Reading an antibody interface on CutA

The target is the divalent-cation tolerance protein CutA from the Bacteroidota/Chlorobiota group, and the binder is an antibody Fv. All structures and outcomes here are computed predictions, and none has been tested experimentally.

Target sequence: MEKNQDLQIVFVTTNHYENASMMARNIISEQLAACCSVVPNVTSFYNWEEKLIENNEYMMIIKTTAEKLNDLENRIQQLHEYEIPEIIAIPASSVSLSYLNWMNRVLPSNDNNL

Starting design: VH: DVQLQESGPSLVKPSQTLSLTCSVTGDSITRLKWSWIRKFPGNRLEYMGYVQHDEGNVYNPSLKSRISITRDTSKNQYYLDLNSVTTEDTATYYCANYPPKYWGQGTLVTVSA VL: DIVLTQSPATLSVTPGNSVSLSCRASQSVNENVHWYQQKSHESPRLLIKYASTLSSGIPSRFSGSGSGTDFTLSINSVETEDFGMYFCQQLYSTTFTFGGGTKLEIK

Predicted structure:
């Protein structure tokens, strides 16, 4: 496991698979993320207008770099139908060397995008 | 499940403000973005803009100086104000969700003396 | 602005035949295209989401394909209820735009 200072894992929830799929296709093709996994059948609990809401949603698990975070967030905000989408990033503490090497090949730094 | 219905005047005089209401049933408007679209005579559709929280509204640049989209969450309604209208603003006005999937039935607004 | 060019402007077809409608974008929009049907005196009806996904409740004779700048709506075995206007819309930019429409009419 390599100690990592740049890899970010970003969580985004949305209401339909089609929305998750559309966002995933755009962020990957635009090199804002290296990988996006979509987890179906996520039950979300939250208070809304003083009522406890239970929703069935989809969770996107996005792997990207710190350099890409702001542009990724802006793009998801534009694509997402929620006015306040859940977008939460956490740093990965370590990553396997082979996976890190793959990420760097598919998601080059902006300075290397010539 | 989401239903939208436009209401407002069908006739507006030039230079006045066109004001329309969209009433939404089946969901709360405060969690989602909400659209206005218009269709001109001759079948040209124009996306006018959408409302969201915190001054993050997005307007079509061609309308930016004249358009305001607002909401009243207590009534579950959102509104279109288009200032300084001319006869070229004659169109059928639709409210819709974001991105547009559920559309209101549309209301024809004629701008005429 | 991203311009969407629909062709043909009018398409005459005998019921039972199949047709394809074209929408071309002035720049790549990835798969961010919706297709709508609008009959006289009705609001637009969403047929196809994101280039190829059939909207709920839409008959399977409708399908969509394409990516980038070139998009097609196909109708297999056109029925009399299918006549009307068809519009494409791009959802790639913050200012959504629509094509000029294709009128599908009975031959």
């Amino acid at each position: 496991m390599e100690k990592n200072q740049d890899l970010q894992i970003v969580f985004v929830t949305t209401n339909h698979y089609e929305n998750a799929s559309m966002m995933a296709r755009n962020i990957i093709s635009e090199q804002l993320a290296a990988c996006c996994s979509v987890v179906p059948n996520v039950t979300s609990f939250y208070n809304w207008e003083e009522k406890l809401i239970e929703n069935n949603e989809y969770m996107m698990i996005i792997k990207t770099t710190a350099e890409k975070l702001n542009d990724l967030e802006n793009r998801i905000q534009q694509l997402h139908e929620y006015e306040i989408p859940e977008i939460i990033a956490i740093p990965a503490s370590s990553v396997s060397l082979s996976y890190l090497n793959w990420m760097n090949r598919v998601l080059p730094s902006n300075d290397n995008n010539l | 499940d989401v239903q939208l219905q436009e209401s407002g005047p069908s006739l507006v005089k030039p230079s006045q403000t066109l004001s329309l209401t969209c009433s939404v049933t089946g969901d709360s408007i405060t969690r989602l973005k909400w659209s206005w679209i218009r269709k001109f005579p001759g079948n040209r559709l124009e996306y006018m803009g959408y409302v969201q929280h915190d001054e993050g509204n997005v307007y079509n640049p061609s309308l930016k100086s004249r358009i305001s989209i607002t909401r009243d969450t207590s009534k579950n309604q959102y509104y279109l104000d288009l200032n300084s209208v001319t006869t070229e603003d004659t169109a059928t006005y639709y409210c819709a969700n974001y991105p547009p999937k559920y559309w209101g039935q549309g209301t024809l607004v004629t701008v005429s003396a | 602005d991203i311009v969407l060019t629909q062709s043909p402007a009018t398409l005459s077809v005998t019921p039972g035949n199949s047709v394809s409608l074209s929408c071309r974008a002035s720049q790549s929009v990835n798969e961010n295209v919706h297709w709508y049907q609008q009959k006289s005196h009705e609001s637009p009806r969403l047929l196809i989401k994101y280039a190829s996904t059939l909207s709920s409740g839409i008959p399977s004779r409708f399908s969509g394909s394409g990516s980038g700048t070139d998009f097609t709506l196909s109708i297999n075995s056109v029925e009399t209820e299918d006549f009307g206007m068809y519009f494409c819309q791009q959802l790639y930019s913050t200012t959504f735009t629509f094509g000029g429409g294709t009128k599908l009419e009975i031959k």

Heavy-chain residues carry the prefix H:, light-chain residues L:, and target residues none. Numbering runs sequentially along each chain.

The heavy chain starts on the target's loop around E81, where H:R31 and H:K33 make backbone hydrogen bonds, H:L32 rests against E81 and Y82, and framework residue H:R71 forms a salt bridge with E83. The light chain covers the helical surface around M22, N26, R75 and Q78. Each step changes the current lead, initially this design, and is compared with it.

1. What happens with H:S28R, H:Y98L and L:Y92L? The variant ranks lower. In the lead, H:S28 hydrogen-bonds to E49, H:Y98 to the backbone of Q78, and L:Y92 lies against R75. Leucine offers neither a ring nor a hydroxyl, which may matter, but the variant has no reliable pose to inspect.

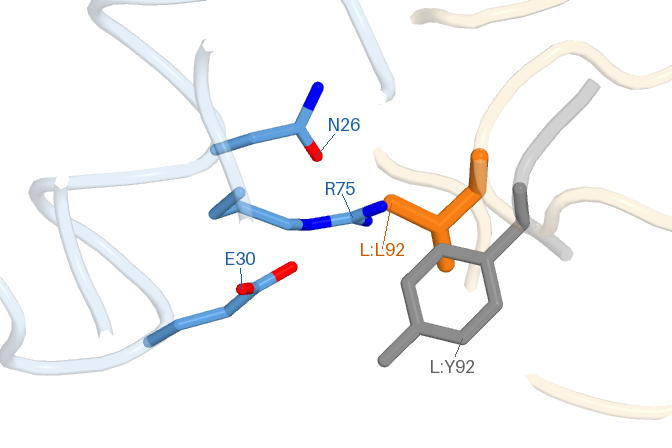
L:Y92L near N26, E30 and R75, with the old side chain gray, the new one orange and target residues blue. The close-ups each come from a single predicted structure, whose polar contacts are dashed; the text follows the consensus of the predictions, so the two can differ.

2. How do H:S28E, H:P99V and L:Y50W fare? Computed binding goes down, and the placement becomes uncertain. Glutamate may be repelled by E49, the partner of H:S28, and tryptophan may fit poorly where L:Y50 meets M22. H:P99 only grazes E81 in the lead.

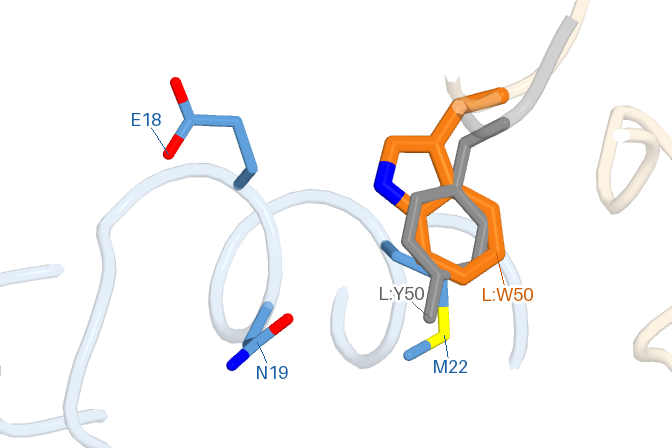
L:Y50W near E18, N19 and M22, with the variant laid onto the earlier design's pose.

3. What about H:L32Q with L:E31M? The pair is computed to be unfavorable, with no dependable pose. L:E31 only brushes R25, whereas H:L32 packs against E81 and Y82, so making that greasy side chain polar is a plausible cost.

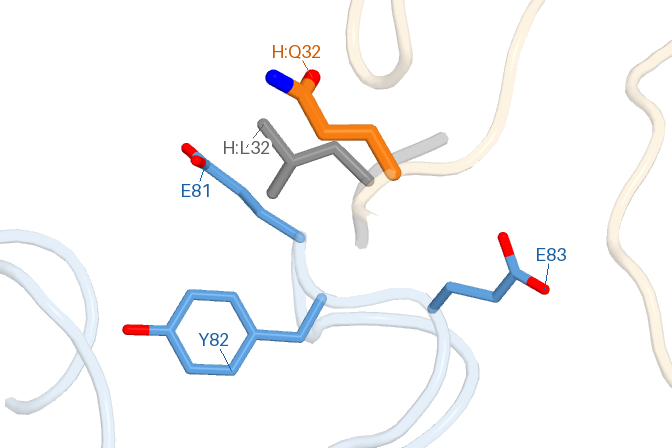
H:L32Q beside E81, Y82 and E83.

4. Where do H:R31A and L:N30D lead? This design is predicted to bind more weakly, and its position is unresolved. Alanine cannot reproduce the arginine's hydrogen bond to Y46 or its reach along W48. L:N30 bonds to N26 and E30, and an aspartate there would face a like charge.

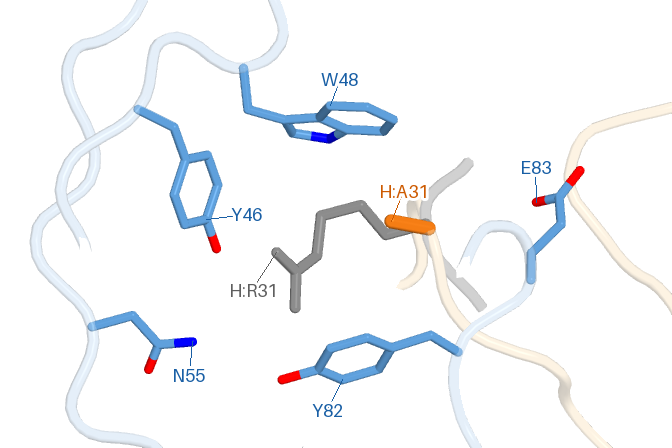
H:R31A among Y46, W48, N55, Y82 and E83.

5. What follows from H:S28N, H:T30K and H:R31M in CDR-H1? The result ranks lower, again without a trustworthy pose. Methionine is long but lacks the arginine's donors for Y46. The other changes replace the serine bonded to E49 and put a long lysine where threonine skims W48, so the cause is ambiguous.

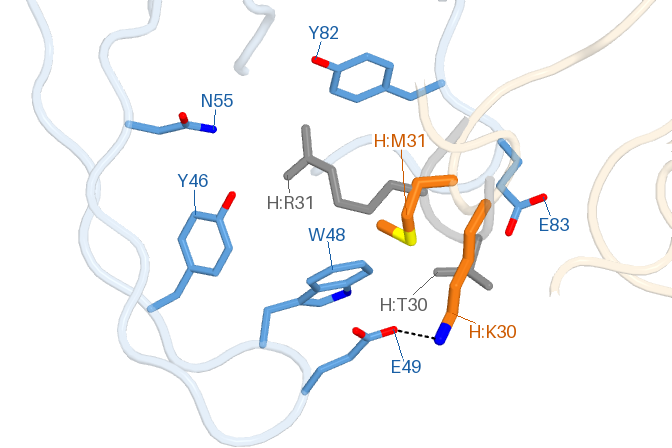
H:R31M and H:T30K near Y46, W48, E49 and E83.

6. What do H:T30S, H:Y98F and H:P99K do together? Computed binding goes up, and this becomes the current lead. H:S30 hydrogen-bonds to W48 and E49, which threonine hardly reached. H:F98 gives up the bond to Q78 and packs against E81, while H:K99 lies along E81 and bonds to the backbone of L79. These gains seem to outweigh the lost packing of H:L32 on E81 and L:T94 on Q78.

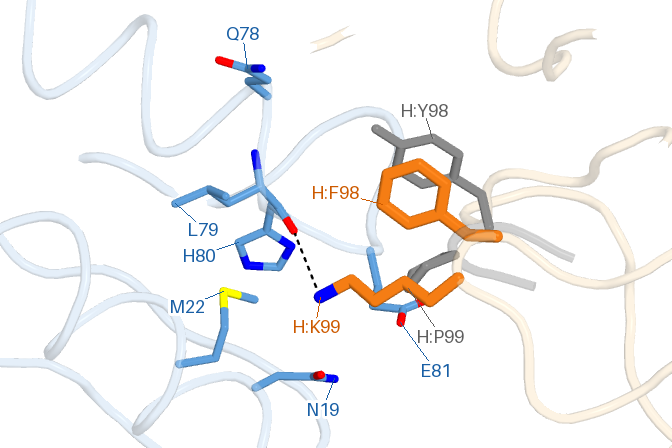
H:Y98F and H:P99K around Q78, L79, H80 and E81.

7. How does the lead respond to H:D54R and H:K101W? It ranks about the same, so neither is kept. Both positions previously lacked a steady partner. Now H:R54 bonds to N74 and touches Q77, and H:W101 covers H16 and E18. Losses elsewhere, including the bond from H:R31 to Y46, may offset this.

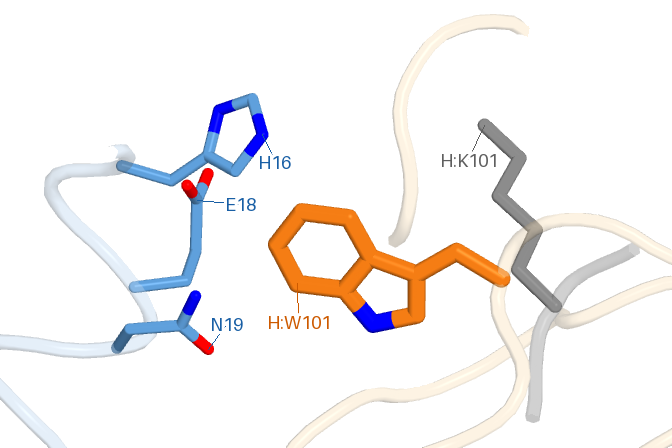
H:K101W beside H16, E18 and N19.

8. What comes of L:N32Y and L:Y92T? Computed binding falls sharply, and no convincing pose emerges. A bulky ring replaces the small amide bonded to N26, while the ring lying on R75 shrinks to threonine. Either could upset the light chain's fit against the helices.

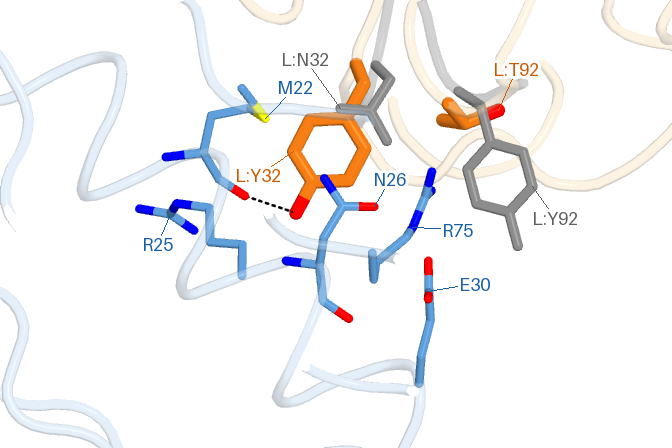
L:N32Y and L:Y92T near M22, N26, E30 and R75.

9. And H:S28N, H:L32F and H:K101W? Predicted binding is essentially unchanged, and the lead stays. H:N28 finds no steady partner, like the serine in this lead, and H:F32 touches Y82 as leucine does. H:W101 reaches H16, but added contact does not guarantee a higher rank.

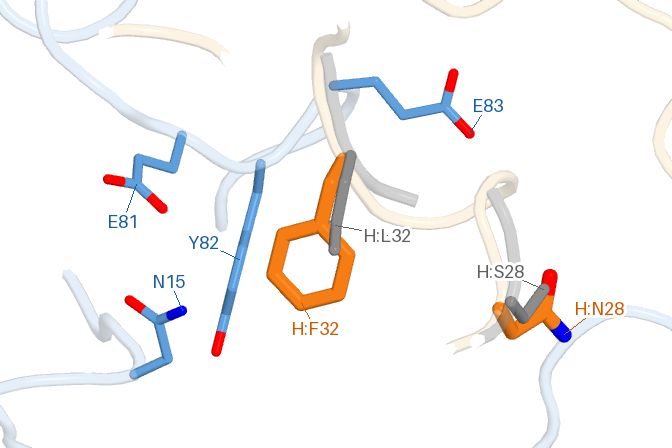
H:L32F and H:S28N near N15, E81, Y82 and E83.

10. What is the effect of H:S30T, H:H53S and H:K99M? The variant ranks far lower and cannot be placed with confidence. It removes the serine bonded to W48 and E49, the histidine touching I84, and the lysine amine suited to the L79 backbone. Their separate costs are unknown.

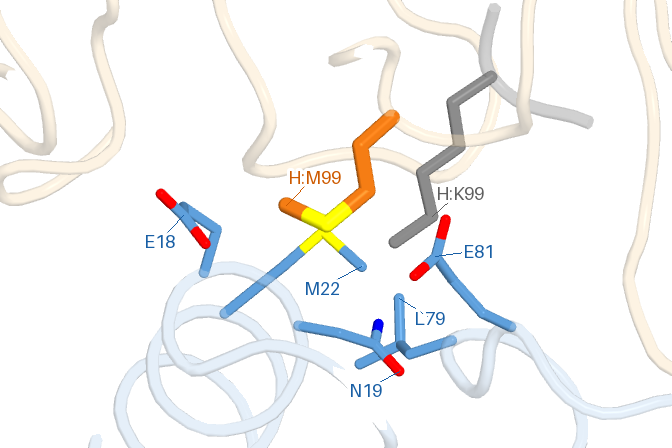
H:K99M near M22, L79 and E81.

11. How does H:K99N do alongside L:Y92Q? The combination is predicted to bind more weakly. L:Q92 gains hydrogen bonds to E30 and R75 but loses the ring's packing on R75. The shorter H:N99 misses L79 and scarcely meets E81, suggesting that this position needs reach as well as polarity.

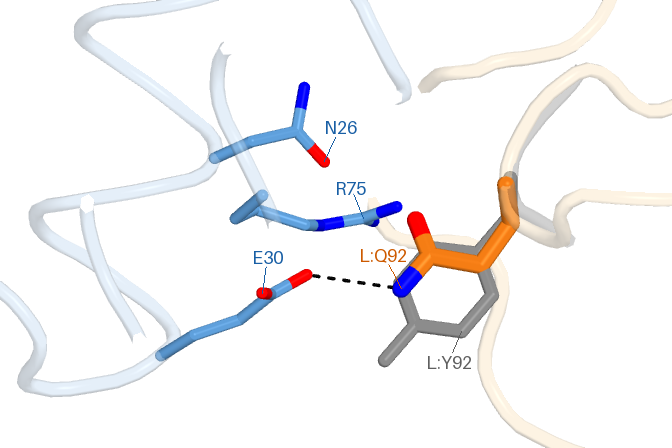
L:Y92Q beside N26, E30 and R75.

12. What if H:L32F, H:D54R and L:N32D are combined? The set is computed to be favorable and becomes the current lead. H:F32 packs on E81 as well as Y82, H:R54 reaches Q77, and L:D32 keeps the bond to N26. L:Y50 also gains contact with E18 and N19. Both heavy-chain changes appeared in neutral steps, so the aspartate or the combination may be responsible.

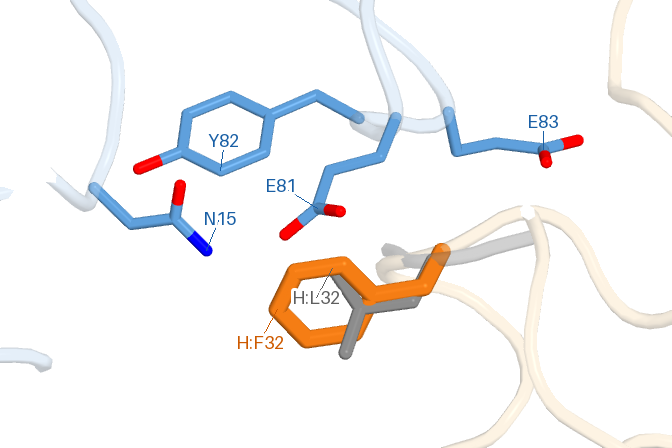
H:L32F beside N15, E81, Y82 and E83.

13. Now what about H:K101W with L:E31M? The design ranks higher, and both are carried forward. Tryptophan lies against H16 and N19, where lysine had no steady contact, and methionine packs on R25, which glutamate only brushed. L:Y92 takes over from L:N30 in bonding to E30. Both changes appeared in variants that brought no gain, so their surroundings probably matter.

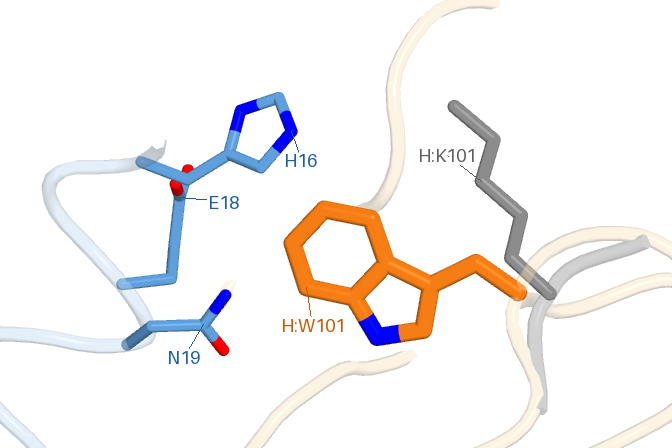
H:K101W next to H16, E18 and N19.

14. How do H:E55R and H:P100G compare with this lead? They give a design predicted to bind more tightly, the new lead. The previously unengaged position 55 of the heavy chain now packs on Q77, and H:R54 meets I84. More positive charge may suit this acidic region. Neither proline nor glycine holds a steady contact, so any effect there is presumably through CDR-H3 shape.

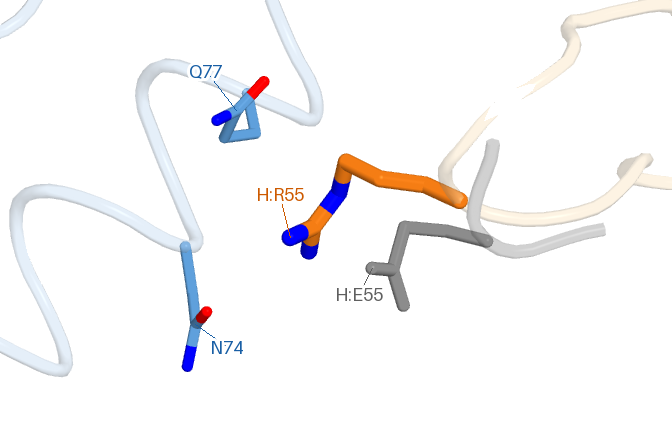
H:E55R near N74 and Q77.

15. What happens with H:R31E, H:K33S and L:Y50R? Computed binding drops steeply, leaving the pose in doubt. Glutamate brings negative charge near E83, and serine is probably too short for the bonds H:K33 makes to the Q77 and H80 backbone. The tyrosine spanning E18, N19 and M22 goes too.

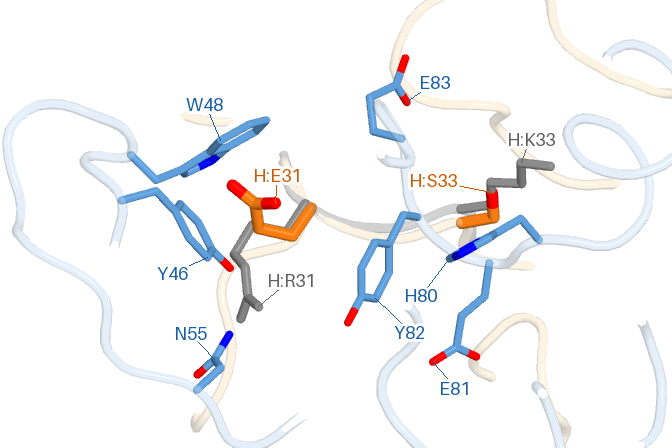
H:R31E and H:K33S near Y46, W48, H80, E81 and E83, with the variant laid onto the earlier design's pose.

16. What of H:R31I, L:Y50D and L:Y92I? The variant ranks much lower. H:I31 keeps W48 and the backbone bond to E83 but loses Y46, and L:I92 loses the bond to E30. L:D50 forms a salt bridge with R25 while abandoning E18, N19 and M22, apparently too little compensation.

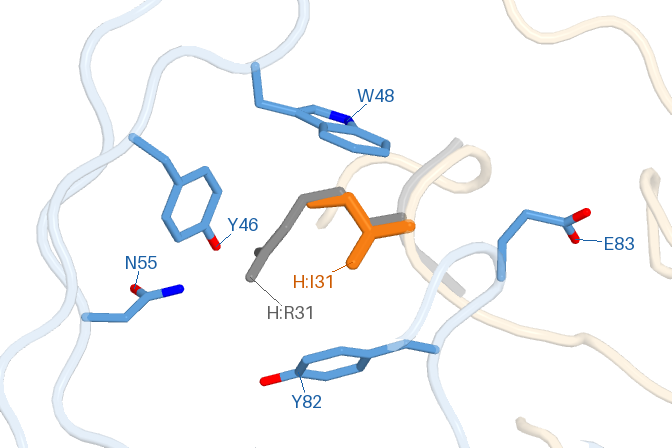
H:R31I among Y46, W48, N55, Y82 and E83.

17. How do H:F98W and L:Y92F fare? They are computed to be unfavorable, so the lead stands. Tryptophan adds L79 to the packing on H80 and E81, but L:F92 has no hydroxyl for E30, and L:T94 leaves Q78. The missing hydroxyl or crowding by the larger ring could be the cause.

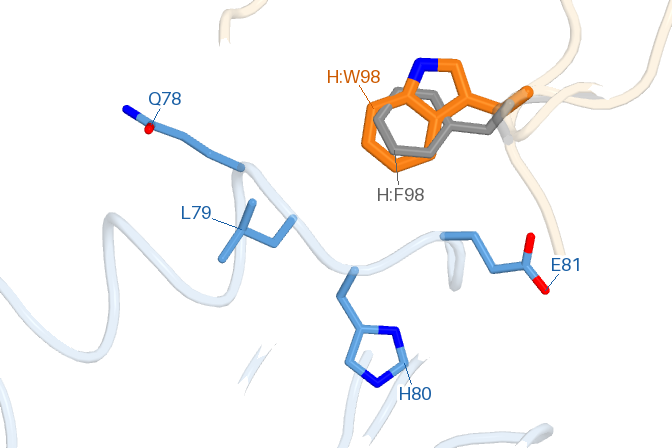
H:F98W beside Q78, L79, H80 and E81.

The best design comes from step 14. It ranks far above the start and has a confidently predicted interface. It carries H:T30S, H:L32F, H:D54R, H:E55R, H:Y98F, H:P99K, H:P100G, H:K101W, L:E31M and L:N32D.

Final design: VH: DVQLQESGPSLVKPSQTLSLTCSVTGDSISRFKWSWIRKFPGNRLEYMGYVQHRRGNVYNPSLKSRISITRDTSKNQYYLDLNSVTTEDTATYYCANFKGWYWGQGTLVTVSA VL: DIVLTQSPATLSVTPGNSVSLSCRASQSVNMDVHWYQQKSHESPRLLIKYASTLSSGIPSRFSGSGSGTDFTLSINSVETEDFGMYFCQQLYSTTFTFGGGTKLEIK

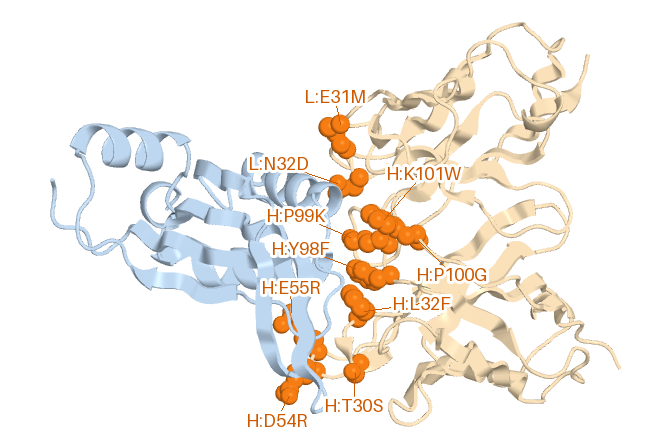
The final complex, with the target pale blue, the binder pale orange and side chains that differ from the start as orange spheres.

What does this target want from a binder? Every change came in company, so the lessons are inferences. Around the target's Q77 to I84 stretch, the predictions favor long, basic side chains: H:K33 and H:K99 for the backbone, H:R71 for E83, and H:R54 and H:R55 for I84 and Q77. They also favor phenylalanines at H:32 and H:98 against E81, arginine at H:31 for Y46 and W48, and a small hydroxyl at H:30 for W48 and E49.

Across the rest of the site, they favor tyrosines at L:50 for E18, N19 and M22 and at L:92 for E30 and R75, with small polar residues at L:30 and L:32 facing N26. H:W101 and L:M31 add packing on H16 and R25 in the final setting.

The predictions argue against replacing H:R31, H:K99, L:Y50 or L:Y92, since every variant that did so ranks lower. They also suggest caution with new acids beside E30, E49 or E83, and with a bulky ring at L:32.